Engineer: Our target is the group I intron-associated PD-(D/E)XK endonuclease from *Caldifermentibacillus hisashii*, possibly only one domain of it. The binder is a nanobody, and residues are counted sequentially along each chain.

Target sequence: MANEAITKGRHAELIAITALLANGWTVMEPTAPDVYDLGITRPGSTEFRRVQVKMARLRHKDGTDWVVVNGTRNNGEYYGTDEIDYFIGVHDGVAYMFKNRGLSEYWCKPSELDERWTRLDASITNLSEAI

Starting nanobody: QVQLAETGGGLVQPGGARTLSCAASESISKFRLMGWYRQAPGKPRELVAEITKSDRTFYGDSLKGRFTISRDNAANTVNLQMNNLAPEDTALYYCNADIKRDGELYSYWGQGTQVTVSS

Predicted complex (target, then binder):
């Protein structure tokens, strides 16, 4: 049986891949483990963007629920903005993309996710509009 | 090629106040999210404040309500009012702005402005 943490991490990555494809990105995975989980490009672009996928956590603080994405590596160091371009936080099966700002954590109220982060709709019907 | 320029930094005594201003080379109405972040030596960068296109605001947890972010459309700036400053607020303060164009998210940083609170 696969390790539960490994399975949940891969599941979040597959959600992110599906959402990115539906939004017109070309998606690549490094053959060997690297600082990023995914590489992405737009059709017609030479720019390669590095993505770290994170499973978001729900945290209660000061009477309010928060969706939290950890911006640090396993050793506690944050991802440099020269290493990772985007995070994708997966919350309730939905991928939300935002820029790496070099923060240790990213906090957002559930009601404000679409305003502060970019929701990646996983519906394939968005492909023609993304171009 | 958005350019952001921070002003308003400098030396301040404990308990003092200061307003930082971030001027943008494009209309601030085009940005979906603008904000202030800070980094002290040897510490990770942290959120100070963000303001959305709809003027919703978000603040870093450690600020204890001492800071206020606002939009000034006439001056085309996003401002950070800082009150009751303490030595732990000493940091390089950066302005950041996000814009969504053609389905892609772009992010721009200013050069930063130093705020130093004497101990």
């Amino acid at each position: 049986m696969a390790n539960e943490a490994i399975t949940k991490g891969r599941h979040a990555e597959l959600i992110a891949i599906t959402a990115l494809l539906a939004n017109g990105w070309t998606v690549m995975e490094p053959t060997a483990p690297d600082v990023y989980d995914l590489g992405i490009t737009r059709p017609g672009s030479t720019e390669f963007r590095r993505v770290q996928v994170k499973m978001a956590r729900l945290r209660h603080k000061d009477g309010t629920d928060w969706v939290v994405v950890n911006g640090t590596r396993n050793n506690g160091e944050y991802y440099g903005t020269d290493e990772i371009d985007y995070f994708i936080g997966v919350h309730d099966g939905v991928a939300y993309m935002f820029k790496n700002r070099g923060l240790s954590e990213y906090w957002c109220k559930p009601s404000e996710l679409d305003e502060r982060w970019t929701r990646l709709d996983a519906s394939i019907t968005n492909l023609s509009e993304a171009i | 090629q958005v350019q952001l320029a921070e002003t308003g930094g400098g030396l301040v005594q404990p308990g003092g106040a200061r307003t930082l201003s971030c001027a943008a080379s494009e209309s601030i109405s085009k940005f979906r999210l603008m904000g202030w972040y800070r980094q002290a030596p040897g510490k990770p960068r942290e959120l100070v404040a963000e303001i959305t296109k709809s003027d919703r605001t978000f603040y870093g947890d450690s600020l204890k309500g001492r800071f206020t972010i606002s939009r000034d459309n006439a001056a085309n700036t996003v401002n950070l009012q800082m009150n009751n400053l303490a030595p732990e607020d000493t940091a390089l303060y950066y302005c950041n702005a996000d814009i969504k164009r053609d389905g892609e998210l772009y992010s721009y940083w200013g050069q930063g402005t130093q705020v130093t609170v004497s101990s």

How does the starting design sit?

Analyst: It has two main areas of contact. CDR2 faces a target helix carrying Glu112, Glu115 and Arg116: the binder's Glu50 forms a salt bridge with Arg116, while its Arg56 pairs with both glutamates. CDR3 runs along target strands and loops, where binder Glu104 pairs with Arg49 and Leu105 lies against Phe98 and Lys99. Between them, binder framework residues Tyr37, Arg45 and Trp109 surround target Arg101. All of this is modelled: computation, not experiment, supplies both the structures and the verdict on whether each change strengthens, weakens or preserves binding.

Engineer: The first trial is I99L, in CDR3. What does Ile99 do?

Analyst: It has no steady contact with the target. Predicted affinity is essentially unchanged, so the current lead stays as it is. Leu99 makes no steady contact either, and swapping one greasy side chain for another of equal size probably changes little here.

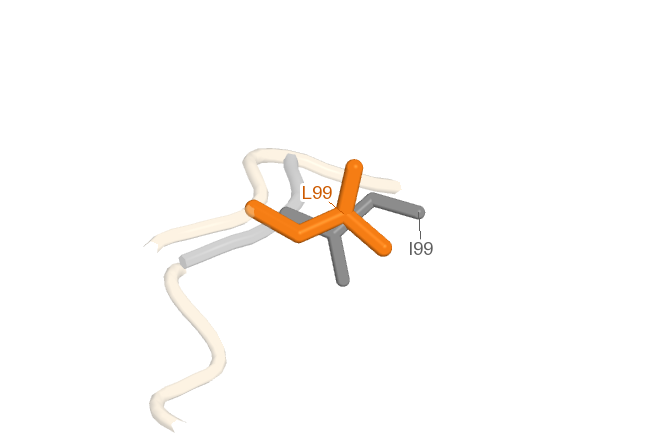
Close-up of I99L, with the old side chain in gray and the new one in orange; no target residue, which would be blue, is close enough to be drawn. The close-ups each come from a single predicted structure, whose polar contacts are dashed; only those that persist from model to model count as bonds in the text.

Engineer: Next is a pair, R32Y in CDR1 and R56N in CDR2. Both remove a positive charge.

Analyst: Arg32's side chain hydrogen-bonds to the backbone of target Glu115 and Trp117, and Arg56 forms salt bridges with Glu112 and Glu115. Even so, predicted affinity holds level, and neither mutation is kept. Tyr32 now only grazes Glu115, while Asn56 keeps a hydrogen bond to it. New contacts elsewhere, including a salt bridge from binder Lys64 to target Asp62, may make up for the lost charge.

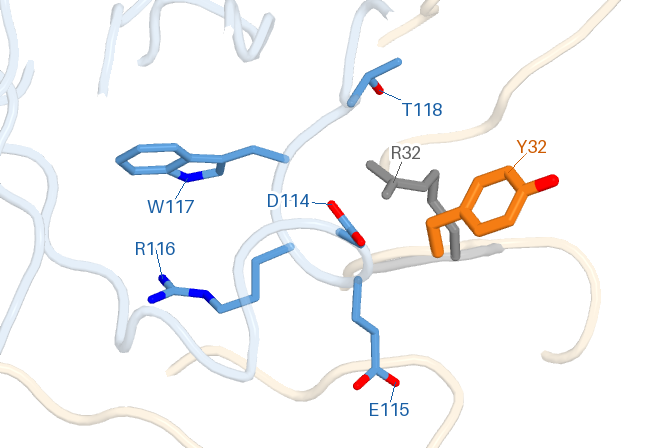
Close-up of R32Y beside target residues Glu115, Arg116 and Trp117.

Engineer: The next trial combines T52L in CDR2 with G103A in CDR3.

Analyst: Thr52 hydrogen-bonds to target Glu115 and rests against it; Gly103 offers a backbone hydrogen bond to Arg42. With both changes, predicted affinity rises, and the pair enters the current lead. Leu52 now lies against Glu115 and Arg116, while Ala103 lightly touches Trp25 and Arg42. Leucine's larger side chain may help by covering more of the helix, but the trial can't divide the credit.

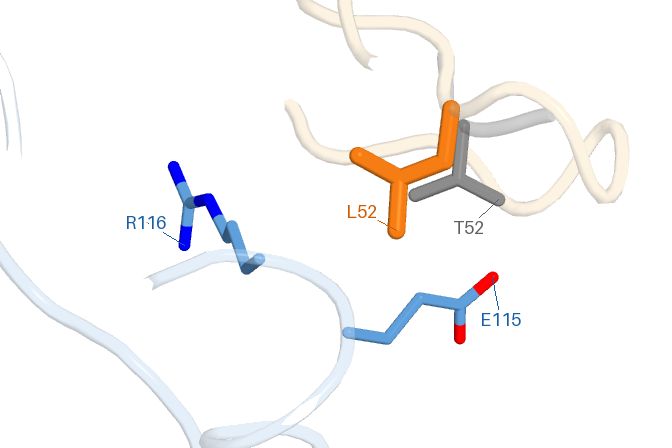
Close-up of T52L beside target residues Glu115 and Arg116.

Engineer: Now E50S in CDR2, with A103Q in CDR3.

Analyst: Glu50 holds the salt bridge to target Arg116, and Ala103 has its light contact with Trp25 and Arg42. Predicted affinity falls steeply, so the current lead is unchanged. The model gives no trustworthy pose for this variant, so its new contacts can't be read. Serine has no charge to offer Arg116, a plausible cause, though Gln103 could share the blame.

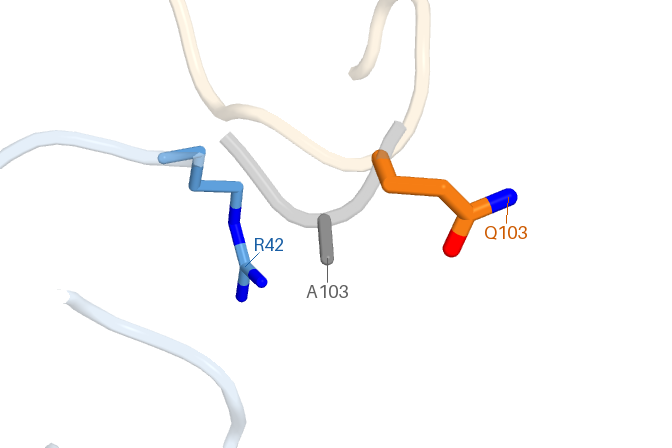
Close-up of A103Q beside target Arg42, with the variant laid onto the earlier design's pose.

Engineer: What about reversing the charge, E50R, together with D98E in CDR3?

Analyst: Both old residues pair with target arginines, Glu50 with Arg116 and Asp98 with Arg101. The result is a large drop in predicted affinity, and both mutations are set aside. Again the binding pose is too uncertain to interpret. An arginine at 50 would probably be repelled by the positive charge nearby, whereas D98E at least keeps its negative charge.

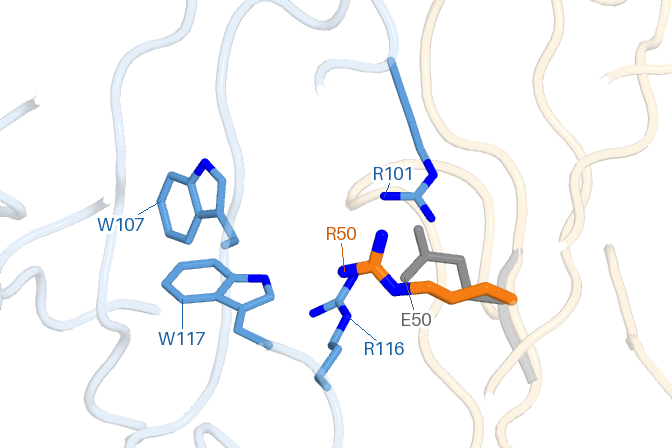
Close-up of E50R near target residues Arg101 and Arg116, with the variant laid onto the earlier design's pose.

Engineer: Then aromatics in CDR2: E50W and R56Y.

Analyst: Here Glu50 still pairs with target Arg116, and Arg56 with Glu112. Predicted affinity again falls far below the current lead, which stands. No dependable arrangement of the new side chains emerges. Two charged partners vanish at once, which may be the problem, but the trial doesn't say which loss matters more.

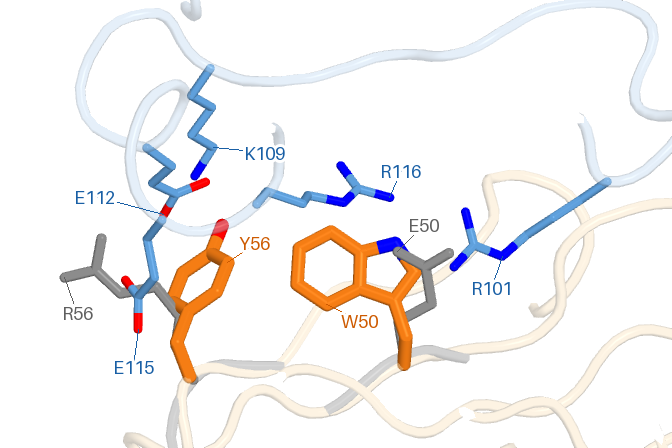
Close-up of E50W and R56Y near target residues Arg101, Glu112, Glu115 and Arg116, with the variant laid onto the earlier design's pose.

Engineer: Suppose two charged residues become serine: R32S in CDR1 and D98S in CDR3.

Analyst: Arg32 reaches the backbone of target Glu115 and Arg116, and Asp98 forms its salt bridge with Arg101. Predicted affinity drops heavily, and neither serine is carried forward. The modelled pose isn't reliable enough to list contacts. Short, uncharged serines probably can't replace what the two longer or charged side chains supply, though their shares remain unknown.

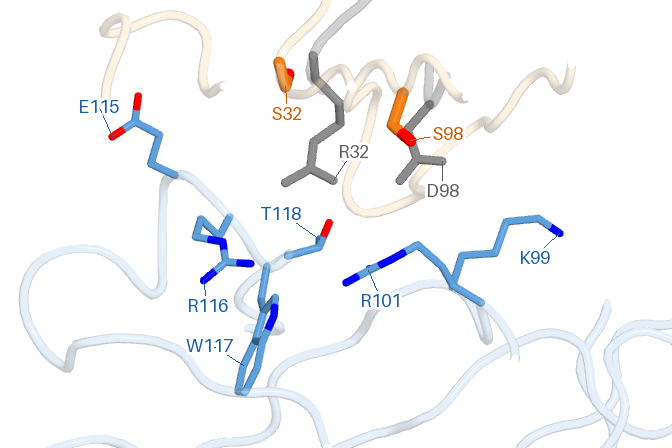
Close-up of R32S and D98S near target residues Arg101, Glu115, Arg116 and Trp117.

Engineer: I99L returns, this time with L105I, also in CDR3.

Analyst: Ile99 still lacks a steady partner. Leu105 lies against target Tyr86, Phe98 and Lys99, and its backbone hydrogen-bonds to Tyr86. Predicted affinity rises, and both mutations join the current lead. Yet Ile105 keeps exactly the same contacts, so they don't explain the gain directly. Elsewhere, binder Arg32 picks up a hydrogen bond to Thr118. I99L alone changed nothing in the starting design, which hints at L105I or the combination.

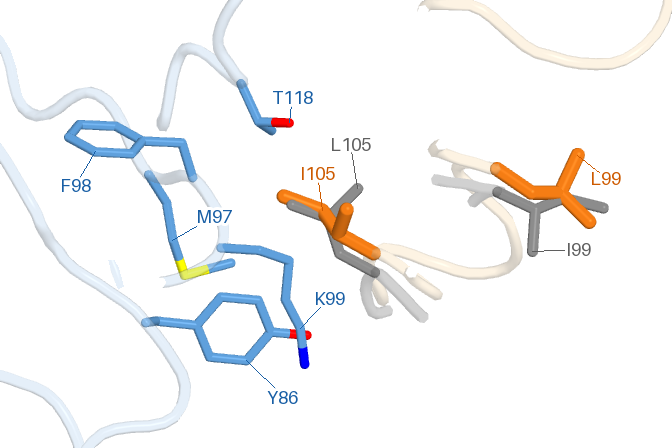
Close-up of I99L and L105I near target residues Tyr86, Phe98 and Lys99.

Engineer: Could position 105 take something bigger? The trial is I105Y with K100T.

Analyst: Ile105 sits against Tyr86, Phe98 and Lys99, while Lys100 just brushes target Thr118. Predicted affinity falls sharply, leaving the current lead in place. Tyr105 gains a hydrogen bond to Thr118 but loses its touch on Phe98 and the backbone bond to Tyr86; Thr100 has no steady contact. Tyrosine's bulk may be what disturbs this strand, although K100T is not ruled out.

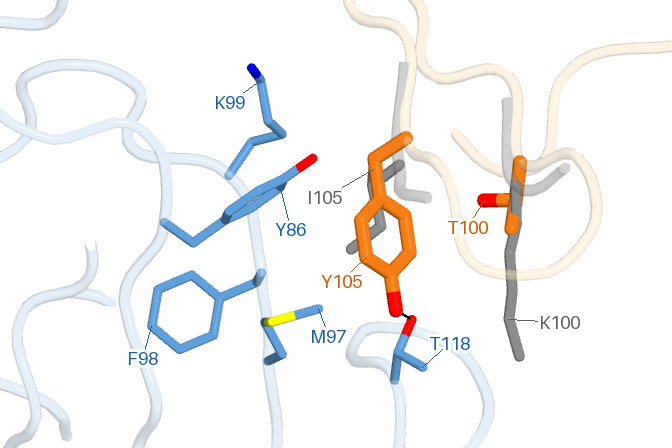
Close-up of K100T and I105Y near target residues Tyr86, Phe98, Lys99 and Thr118.

Engineer: D98E now gets a trial of its own.

Analyst: Asp98 forms a salt bridge with target Arg101. Predicted affinity barely moves, so the current lead keeps its aspartate. Glu98 leans on Lys99 instead, and binder Glu50 adds a salt bridge to Arg101. That may be why the swap is tolerated: Arg101 still has an acidic partner. It also shifts suspicion for the earlier E50R and D98E failure toward E50R.

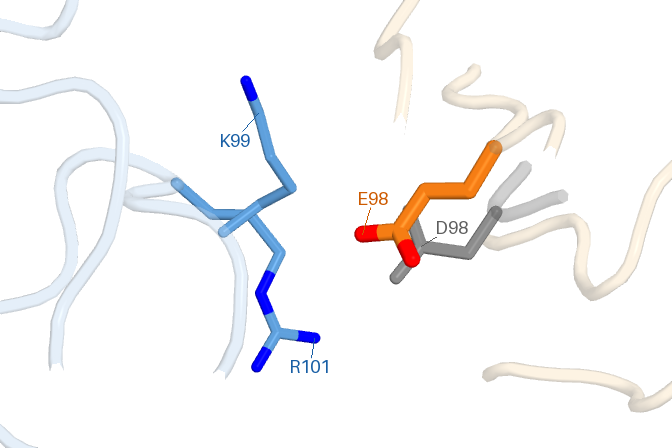
Close-up of D98E near target residues Lys99 and Arg101.

Engineer: E50S comes back with a different partner, K100N.

Analyst: The starting contacts are Glu50's salt bridge to Arg116 and Lys100's faint touch on Thr118. Predicted affinity plunges, and nothing is adopted. As before, there is no pose solid enough to describe. Serine at 50 has now failed beside two different partners, which fits a need for negative charge facing Arg116, without quite isolating it.

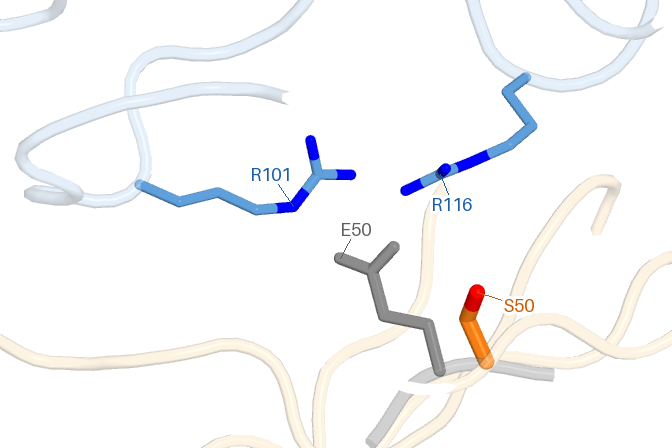
Close-up of E50S near target residues Arg101 and Arg116.

Engineer: Back in CDR2, L52T undoes an earlier change, and S54K comes with it.

Analyst: Leu52 covers part of target Glu115 and Arg116; Ser54 hydrogen-bonds to Glu115 through both backbone and side chain. Predicted affinity stays about where it was, and the current lead retains Leu52 and Ser54. Thr52 regains its hydrogen bond to Glu115, and Lys54 lies against the same residue. A positive lysine near that glutamate may offset losing leucine, but the pairing hides each effect.

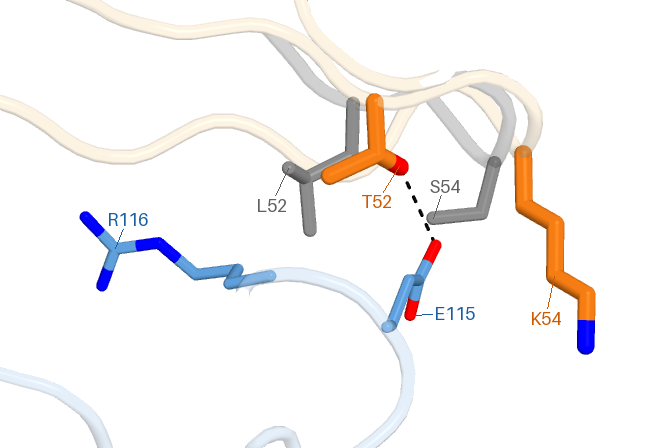
Close-up of L52T and S54K near target residues Glu115 and Arg116.

Engineer: At position 32, R32H tries a smaller ring in place of arginine.

Analyst: Arg32 hydrogen-bonds to target Thr118. The change leaves predicted affinity roughly level, so arginine remains in the current lead. His32 only skims Glu115, but binder Arg56 gains a salt bridge to that same glutamate, which could compensate.

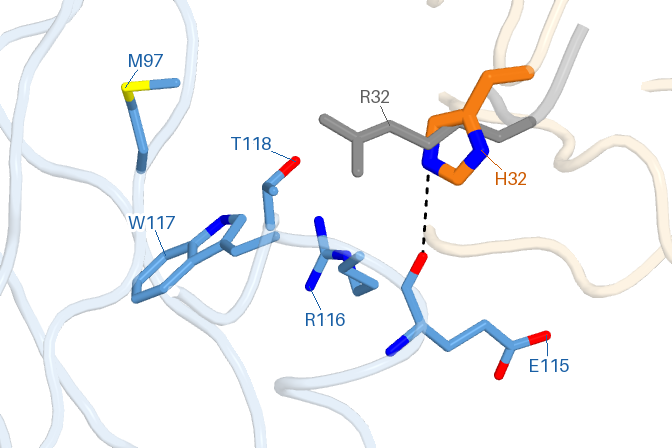
Close-up of R32H near target residues Glu115, Trp117 and Thr118.

Engineer: Next, two swaps in CDR2 that keep the positive charge: K53R and R56K.

Analyst: Lys53 scarcely reaches target Glu115, and Arg56 pairs with Glu112. Predicted affinity rises, and both become part of the current lead. Arg53 still scarcely reaches Glu115; Lys56 lies along Glu112 and pairs with Glu115. Charge is preserved at both positions, so it doesn't account for the gain, and the contacts offer no clear reason.

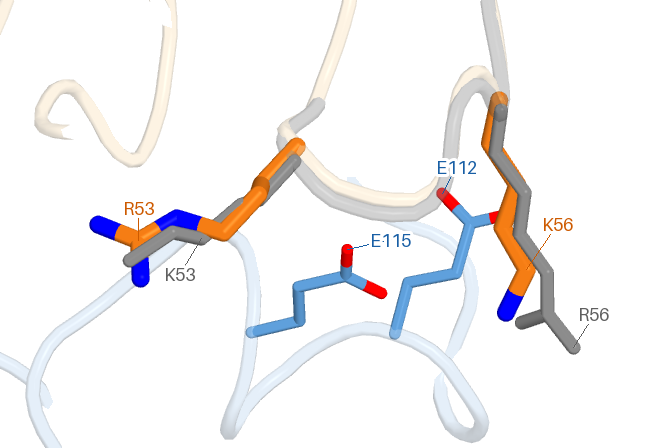
Close-up of K53R and R56K near target residues Glu112 and Glu115.

Engineer: Then does that charge matter? K56T removes it.

Analyst: Lys56 has the contacts just described, with Glu112 and Glu115. This time predicted affinity falls, and Lys56 stays. Thr56 makes only slight contact with the two glutamates, and binder Phe58 loses its hold on target Trp107. Threonine is short and uncharged, so it probably serves this acidic patch poorly.

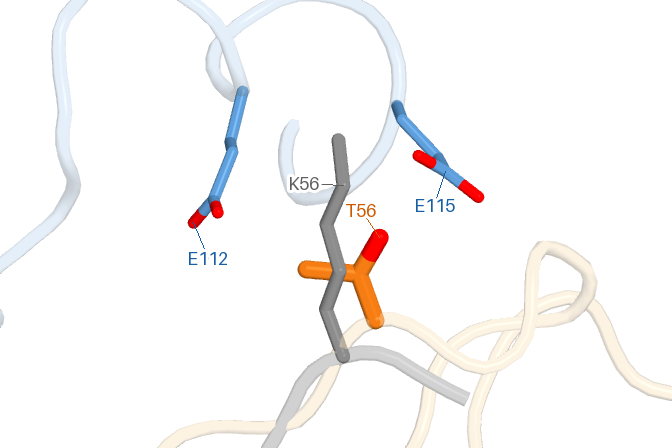
Close-up of K56T near target residues Glu112 and Glu115.

Engineer: In CDR3, E104Y gives up a charge for an aromatic ring.

Analyst: Glu104 forms a salt bridge with target Arg49 and lies against Trp25 and Arg42. Predicted affinity rises, and E104Y enters the current lead. Tyr104 touches Trp25, Arg42, Ser45, Glu47 and Arg49, with hydrogen bonds to Thr41, Ser45 and the backbone of Arg42 and Glu47. A large ring with a polar hydroxyl likely suits this mixed pocket, outweighing the lost salt bridge.

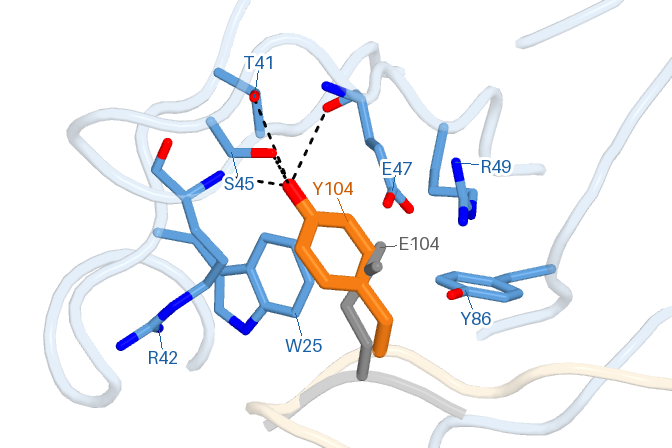
Close-up of E104Y near target residues Trp25, Arg42, Ser45, Glu47 and Arg49.

Engineer: R32Y appears again, now alone.

Analyst: In the current lead, Arg32 rests on target Trp117 and hydrogen-bonds to Thr118. Predicted affinity falls, and arginine is retained. Tyr32 finds no steady contact, and binder Leu33 and Leu47 also lose theirs. The lost contacts are the likely reason, even though the same mutation, paired with R56N, was neutral in the starting design.

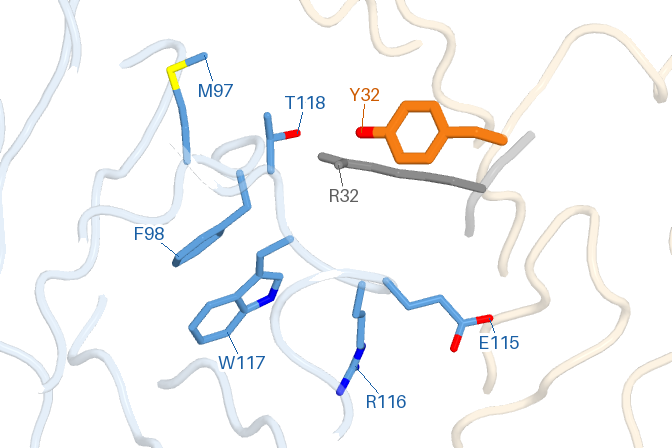
Close-up of R32Y near target residues Glu115, Trp117 and Thr118.

Engineer: So which design is best overall?

Analyst: The one carrying T52L, G103A, I99L, L105I, K53R, R56K and E104Y. Its predicted affinity is far above that of the starting design, and its modelled interface is confident.

Best design: QVQLAETGGGLVQPGGARTLSCAASESISKFRLMGWYRQAPGKPRELVAEILRSDKTFYGDSLKGRFTISRDNAANTVNLQMNNLAPEDTALYYCNADLKRDAYIYSYWGQGTQVTVSS

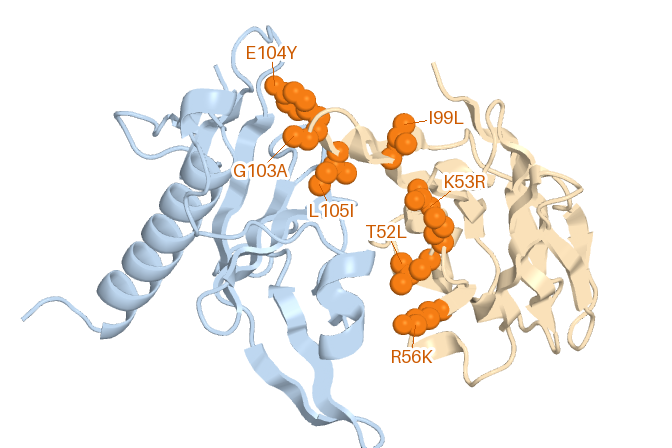
The whole final complex, with the target in pale blue, the binder in pale orange, and the side chains that differ from the start as orange spheres.

Engineer: What does this target want from a binder?

Analyst: The predictions favor matching charge along the helix. Keep glutamate at 50, facing target Arg116: serine, arginine and tryptophan all came with steep predicted losses, though always beside another mutation. At 56, a long positive side chain suits Glu112 and Glu115; threonine alone does worse, although asparagine passed in an early pair. Arginine is the safest choice at 32, with histidine tolerated and tyrosine dependent on context. At 98, either acid serves.

In CDR3, tyrosine at 104 has the clearest support, as it was tried alone. Position 105 favors a compact, greasy side chain, isoleucine or leucine; tyrosine there looks risky. Leucine at 52 and alanine at 103 arrived together, so their separate worth is open. The framework contacts around Arg101 were never varied, so keeping them is the cautious choice. Above all, avoid stripping charge from residues that face an oppositely charged partner, unless the replacement brings broad contacts of its own, as Tyr104 is predicted to do.